Q: A tyrosine sits on a helix of the target, a probable nuclease-like protein from Hyphomicrobiales. How does this 64-residue minibinder meet it?

Target: MRRKALPALFAALAIVHDSAGAADYSGRARVIDGDTISIRNQRIRIAAIDACERDQTGLKDGKLWRCGVAARSYLGKMIDGQHVRCDTIDQDQYRRLVGQCFIGDVDIGLAMVKAGLAEAMLRYLPATHSISEVEYGQAESRAREGGFGMWSAEIESPHEYRRSKPSRIP

Starting binder: MRVAGVEIDLDDPEDRALVEALLREYQAPNPDAGDDADDDADVPRDPPLFLAFLDFMIDLMLSQ

Computed backbone of the complex, before any changes:
């Protein structure tokens, strides 16, 4: 008579261990700018999004709109008092960590795109990423259609703004 | 009204209290606001953005 345990449960644990090669960060987070947070003094760039630079502005309804301030403020309101978990997907000796960040099961980067305070930036993701490019693309399309955040404003894209700034020491 | 797939009834005192609490949190100044409080357009003054925040917060509460 067979009395074998259920080996399928051990396979689920192996999936968790397969992600152990990347450094994951969790805890209370501080907002740095619209796509960057800090957890335990480690800066983490939120993967798959591009938000206005801190000093970036544009026009919204003919008035000055500080899109960098808006993005930073909204990100700060989402993470305030929350336990944030970031799954790192890229790491460099002299660069910030890059990660997908969550509060519970809610993707923070996706929430920024849904609010129209960040563009989806899927181009530079590592080949091994698990971020849903379809979900991010759909969220951006809906934000554009609804005119949310930057999509009802006259601004340069964050990428174009960075390229238009005067040259700086690297 | 419908937010994050949930029906919110502002005639219900509990639902109204929740929305009012989230609005206060949304409108609260940043602790380090400093001189940013000049007459620039603030994130809390964008009604569609508050609705996105409400959707996020309700989604978060339902996911816990």
């Amino acid at each position: 008579m067979r009395r074998k345990a259920l080996p399928a449960l051990f396979a689920a644990l192996a999936i968790v261990h397969d992600s152990a090669g990347a450094a994951d960060y969790s805890g209370r987070a501080r907002v740095i700018d619209g796509d960057t947070i800090s957890i335990r003094n480690q800066r983490i760039r939120i993967a798959a999004i591009d938000a206005c630079e801190r000093d970036q502005t544009g026009l919204k309804d003919g008035k000055l709109w500080r899109c960098g301030v808006a993005a930073r403020s909204y990100l700060g309101k989402m993470i305030d008092g929350q336990h944030v978990r970031c799954d790192t997907i890229d790491q460099d000796q002299y660069r910030r960590l890059v990660g997908q960040c969550f509060i519970g099961d809610v993707d923070i980067g996706l929430a920024m795109v849904k609010a129209g305070l960040a563009e989806a930036m899927l181009r530079y993701l590592p080949a091994t990423h698990s971020i849903s490019e379809v979900e991010y693309g759909q969220a951006e399309s809906r934000a554009r259609e609804g005119g949310f955040g930057m999509w009802s404003a006259e601004i340069e894209s964050p990428h174009e703004y960075r390229r238009s700034k005067p040259s700086r020491i690297p | 009204m419908r937010v994050a797939g949930v029906e919110i009834d502002l005639d219900d005192p509990e639902d109204r209290a929740l929305v009012e609490a989230l609005l206060r949190e949304y409108q609260a100044p940043n602790p380090d606001a400093g001189d940013d409080a000049d007459d620039d357009a603030d994130v809390p003054r964008d009604p569609p953005l508050f609705l996105a925040f409400l959707d996020f917060m309700i989604d978060l509460m339902l996911s816990q």

A: That tyrosine is Y74, and binder residues Y26, L49 and F53 gather around it. Further along binder helix 3, F56 and L60 cover the target's hydrophobic M78, I103 and V106. All structures here, and all verdicts on whether binding rises, falls or holds, are computed rather than measured.

Q: What does the first trial, L60->V in helix 3, do?

A: Predicted binding is improved, making this the running best. Valine keeps leucine's contacts with target I103 and V106, while binder F56 now reaches target I103, and the binder's loop gains contacts with target G76 and R72. The shorter side chain may let its neighbours settle closer.

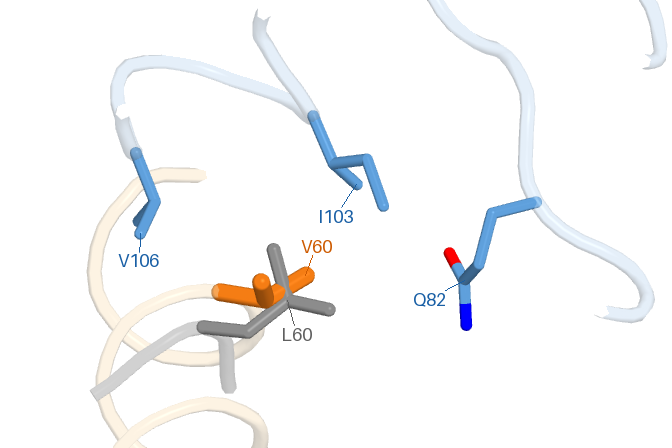
L60->V is shown with the old side chain gray, the new one orange, and target Q82, I103 and V106 blue. Here and below, any dashes link polar atoms that lie close in one sampled model; the discussion ignores those that don't recur across predictions.

Q: And A28->M, in the loop after helix 1?

A: Predicted binding is greatly reduced. Alanine has a backbone hydrogen bond with target K77, whereas the methionine variant cannot be placed reliably. Perhaps the loop accommodates extra bulk poorly.

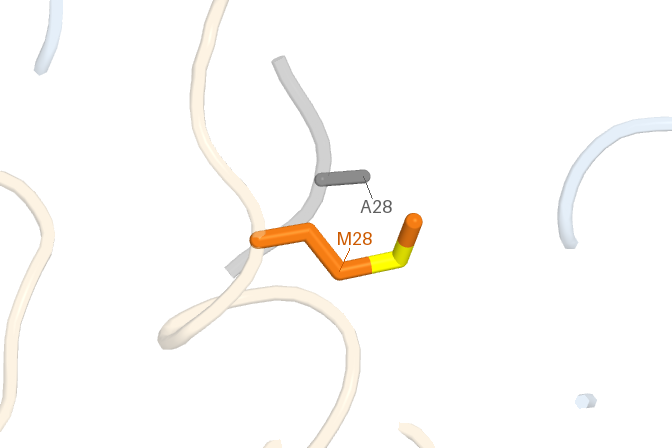
A28->M is shown with no target residue close enough to draw.

Q: How does F53->D in helix 3 fare?

A: It sharply reduces predicted binding. Phenylalanine lies against target Y74 and K77 and has a backbone hydrogen bond with Y74; aspartate yields no dependable model of the complex. A small, charged group is probably a poor replacement for a ring that covers nonpolar surface.

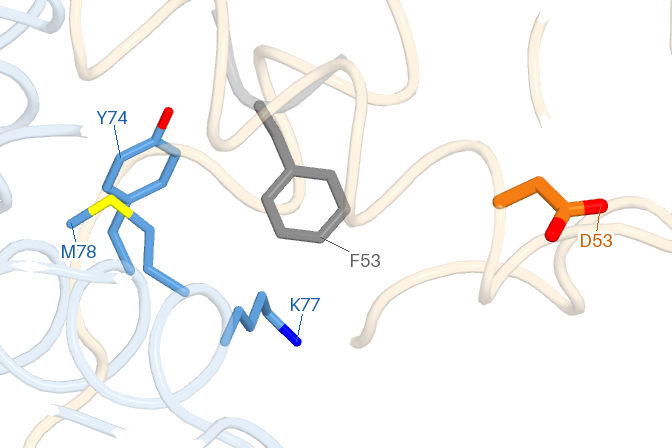
F53->D is laid onto the earlier pose beside target Y74, K77 and M78.

Q: What about the loop substitution D32->W?

A: Predicted binding is much reduced. Aspartate has a backbone hydrogen bond with target R72, and with tryptophan the binder's placement becomes uncertain. A small acidic residue may suit that arginine's surroundings better than a large ring.

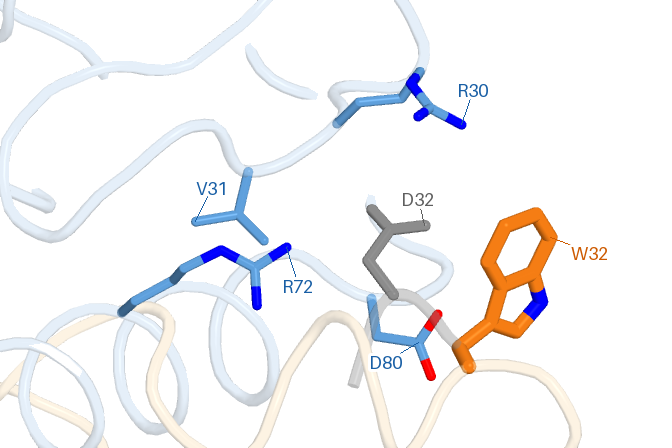
D32->W is overlaid on the earlier pose with target R30, V31, R72 and D80.

Q: What follows from M57->L in helix 3?

A: A large reduction in predicted binding. Methionine only grazes target Q82, yet the leucine variant has no trustworthy bound arrangement. The contacts do not explain this.

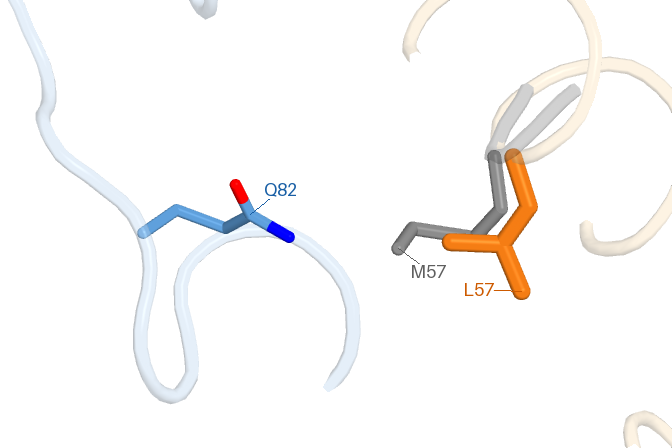
M57->L appears beside target Q82.

Q: And N30->Q, in the loop?

A: Predicted binding is strongly reduced. Asparagine hydrogen-bonds to target S73 and to the backbone of S73 and K77, and rests against G76. Glutamine leaves the pose unresolved, plausibly because its extra carbon puts the same amide out of register with those partners.

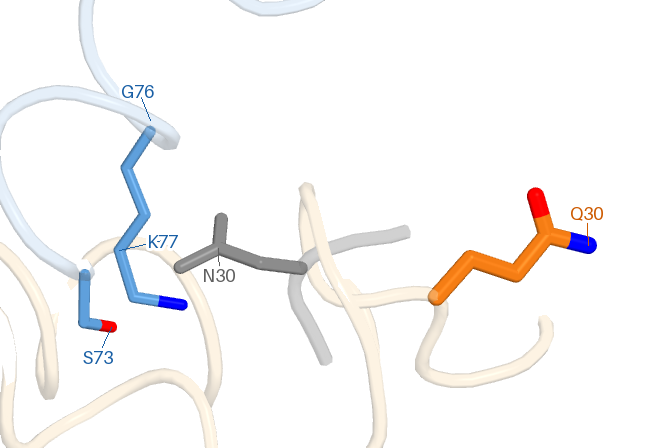
N30->Q is laid onto the earlier pose near target S73, G76 and K77.

Q: What happens with Y26->F in helix 1?

A: Predicted binding is improved, and F26 joins V60 in the running best. Both rings contact target Y74 and K77, and the backbone hydrogen bond with K77 persists. Elsewhere, binder N30 loses its contact with target G76, and binder E25 approaches the like-charged target D80. None of this obviously explains the gain.

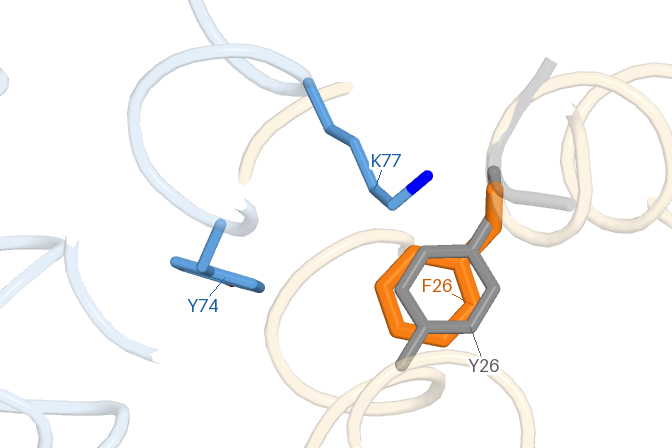
Y26->F is shown with target Y74 and K77.

Q: How about D38->E in helix 2?

A: Predicted binding is essentially unchanged, so D38 stays. Aspartate has no lasting contact, and glutamate merely brushes target V69. Keeping the charge at a peripheral position seems to disturb little.

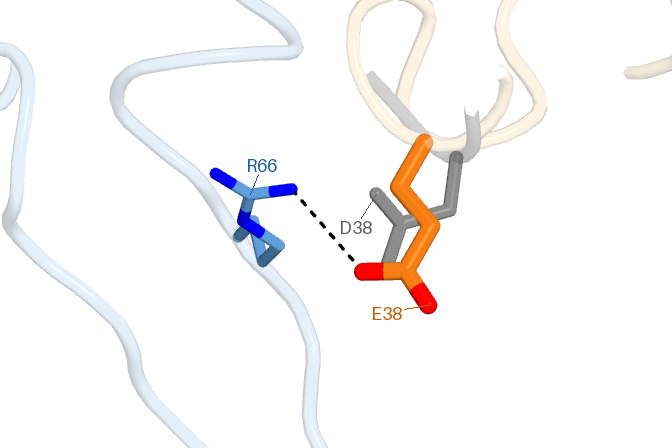
D38->E appears near target R66.

Q: What does the trial F26->Y + D42->N + V60->L give?

A: Predicted binding is greatly reduced, and the binder shifts. Y26 keeps target Y74 but loses K77. In helix 2, position 42 trades packing against target W65 for a glancing touch on S73, while L60 still meets target I103 and V106. Two of these substitutions undo earlier gains, but their effects cannot be separated from the third's.

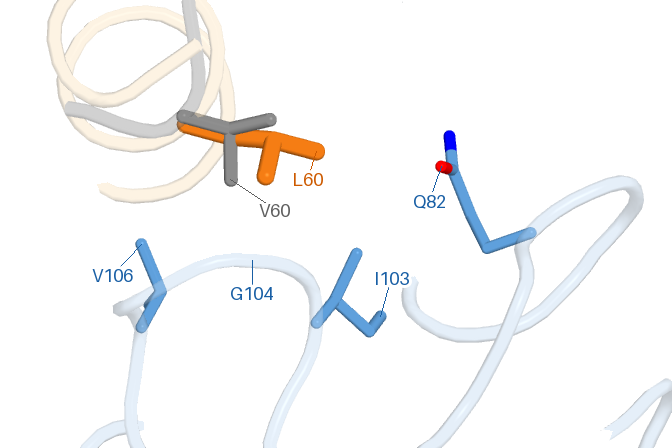
V60->L is shown with the old binder laid onto the new pose, beside target Q82, I103, G104 and V106.

Q: And D39->G + P44->A in helix 2, together with P48->H in helix 3?

A: The combination improves predicted binding, and all three carry forward. G39 and A44 lightly touch target V69 and K77 respectively, where their predecessors have no steady partner. H48, like proline, rests on target F148. The pose shifts: binder D36 gains target V69, binder D40 hydrogen-bonds to target S73, and binder F56 reaches target I108. Replacing two prolines may free the helices to adjust, though no single substitution can be credited.

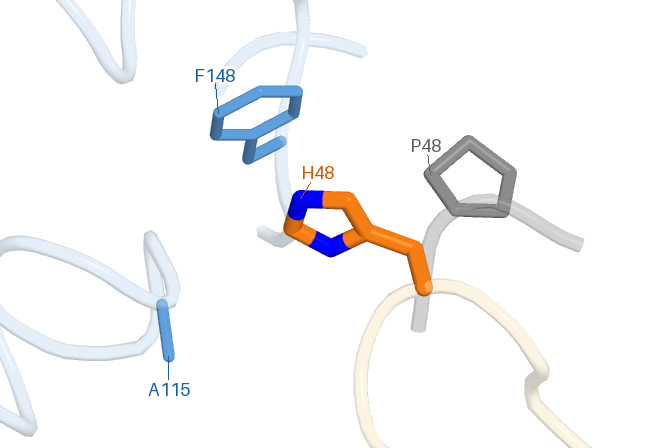
P48->H is shown beside target A115 and F148.

Q: What comes of D15->P + A28->I + L49->A?

A: Predicted binding is heavily reduced. In helix 1, position 15 loses a faint contact with target R3, while position 28 still only skims target K77. Leucine at 49 nestles against target Y74 and L117, but alanine hardly reaches Y74. The binder moves, and its F26 loses target Y74 and K77. Lost hydrophobic packing, proline in a helix and a bulkier loop could each contribute.

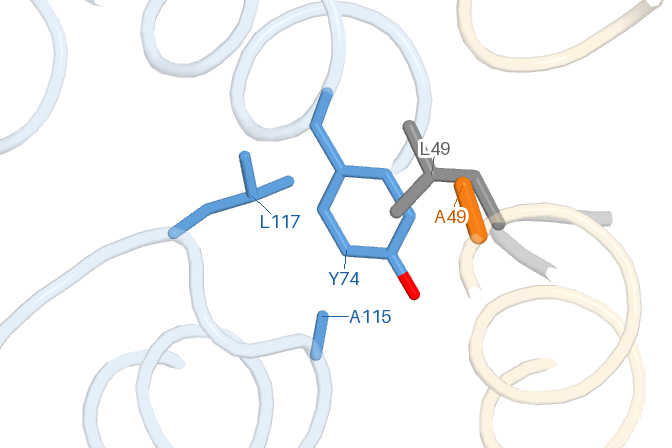
L49->A appears with target Y74, A115 and L117.

Q: What about H48->F alone?

A: It leaves predicted binding about unchanged, and the running best keeps H48. Phenylalanine retains target F148 and adds A115, so an extra contact need not bring an advantage.

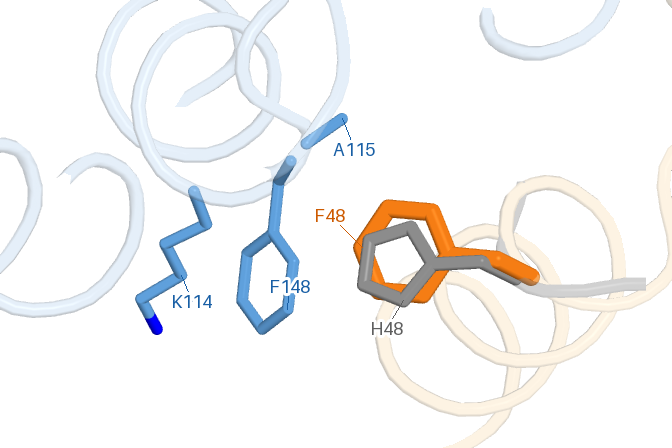
H48->F is shown near target K114, A115 and F148.

Q: How does L18->I + F56->G + Q64->A fare?

A: Predicted binding is reduced, with a shift in pose. F56 spans target M78, I103, V106, I108 and A111, whereas glycine scarcely meets V106. Position 18 in helix 1 loses target L6, and the binder's terminal residue loses light contacts with target I103 and G104. Emptying the hydrophobic patch is a likely cause, though this trial does not isolate it.

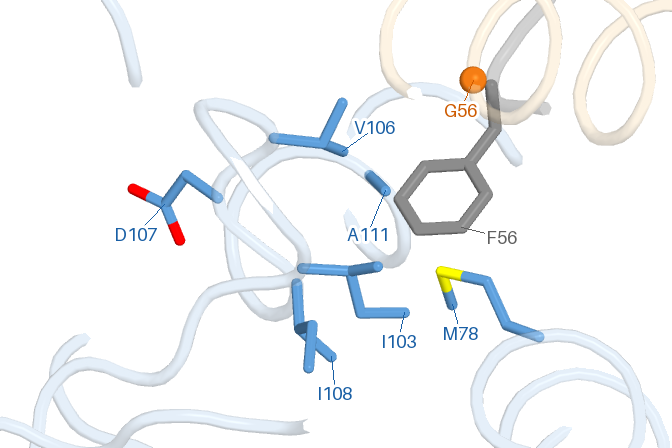
F56->G is shown among target M78, I103, V106, D107, I108 and A111.

Q: And D40->L + F56->L + I58->S?

A: Here predicted binding is greatly reduced. L40 lies against target S73 and K77 but cannot make aspartate's hydrogen bond to S73. L56 keeps target M78 and A111 and adds Y74, losing I103, V106 and I108. Position 58 in helix 3 has no steady contact either way. As the binder shifts, its D36 loses a salt bridge with target R66, though its D42 gains one. The blame cannot be divided among the three.

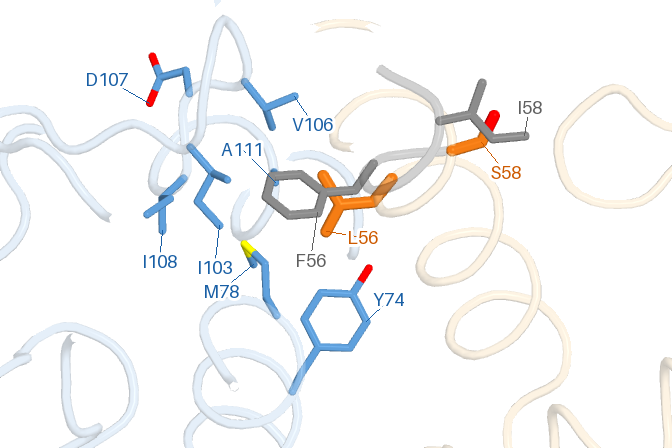
F56->L + I58->S appears with target Y74, M78, I103, V106, D107, I108 and A111.

Q: What does D12->N + F53->I + S63->F do?

A: It reduces predicted binding severely, leaving no reliable pose. Loop residue D12 has no stable contact to lose, but F53 covers target Y74, K77 and M78, and S63 in helix 3 hydrogen-bonds to the backbone of target D105. Losing either the ring or the hydroxyl could matter.

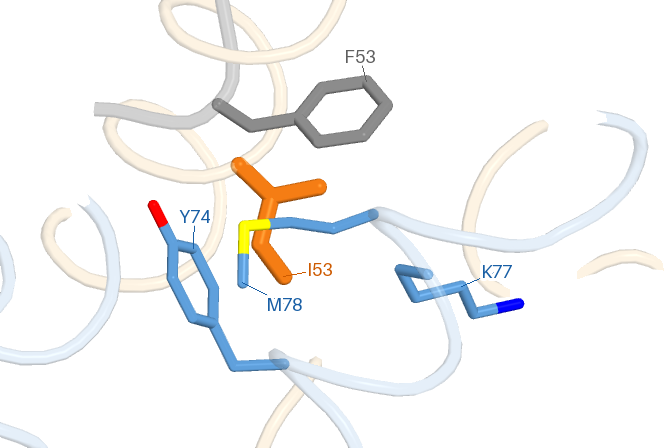
F53->I is shown beside target Y74, K77 and M78.

Q: And F26->Y by itself?

A: Predicted binding is roughly unchanged, so F26 stays. Tyrosine keeps the packing against target Y74 and K77 and the backbone hydrogen bond with K77. Phenylalanine's earlier advantage apparently depends on the rest of the binder.

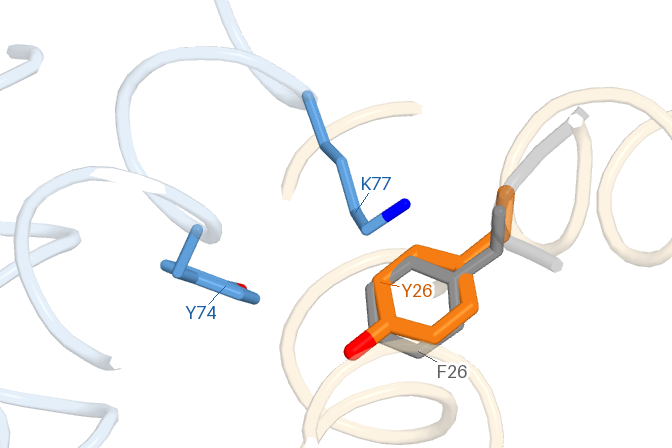
F26->Y appears with target Y74 and K77.

Q: Which variant ranks highest overall?

A: The one carrying Y26->F + D39->G + P44->A + P48->H + L60->V. Its predicted binding is greatly improved over the start, and its interface is modelled with confidence.

Final binder: MRVAGVEIDLDDPEDRALVEALLREFQAPNPDAGDDADGDADVARDPHLFLAFLDFMIDVMLSQ

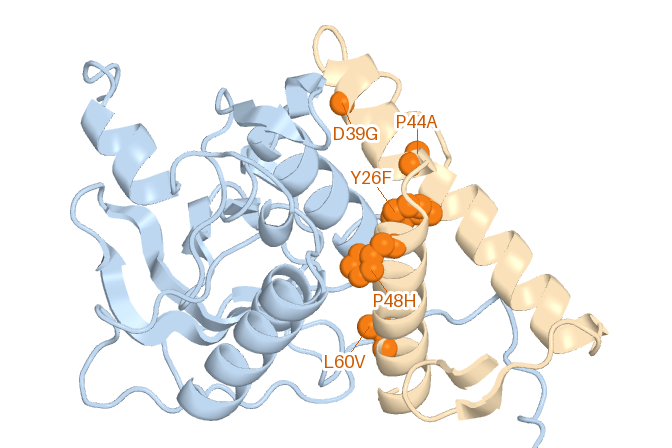
The whole final complex shows the target pale blue, the binder pale orange, and side chains that differ from the start as orange spheres.

Q: So what does this target want from a binder?

A: The predictions favor nonpolar cover around target Y74, K77 and M78, supplied by aromatic rings at binder positions 26 and 53 and leucine at 49. On the patch around target I103 and V106, they favor binder F56 beside the compact V60. The evidence for L49 and F56 comes only from contacts and combined substitutions. Binder position 48 accepts histidine or phenylalanine against target F148.

Around that core, the best model pairs binder D36 with target R66 and R72 through salt bridges, binder D40 with target S73, and binder S63 with the backbone of target D105. The predictions disfavor aspartate at binder position 53, combinations that shrink the core side chains, and the larger residues tried at loop positions 28, 30 and 32. They also favor keeping M57, where even a conservative substitution is costly despite little contact.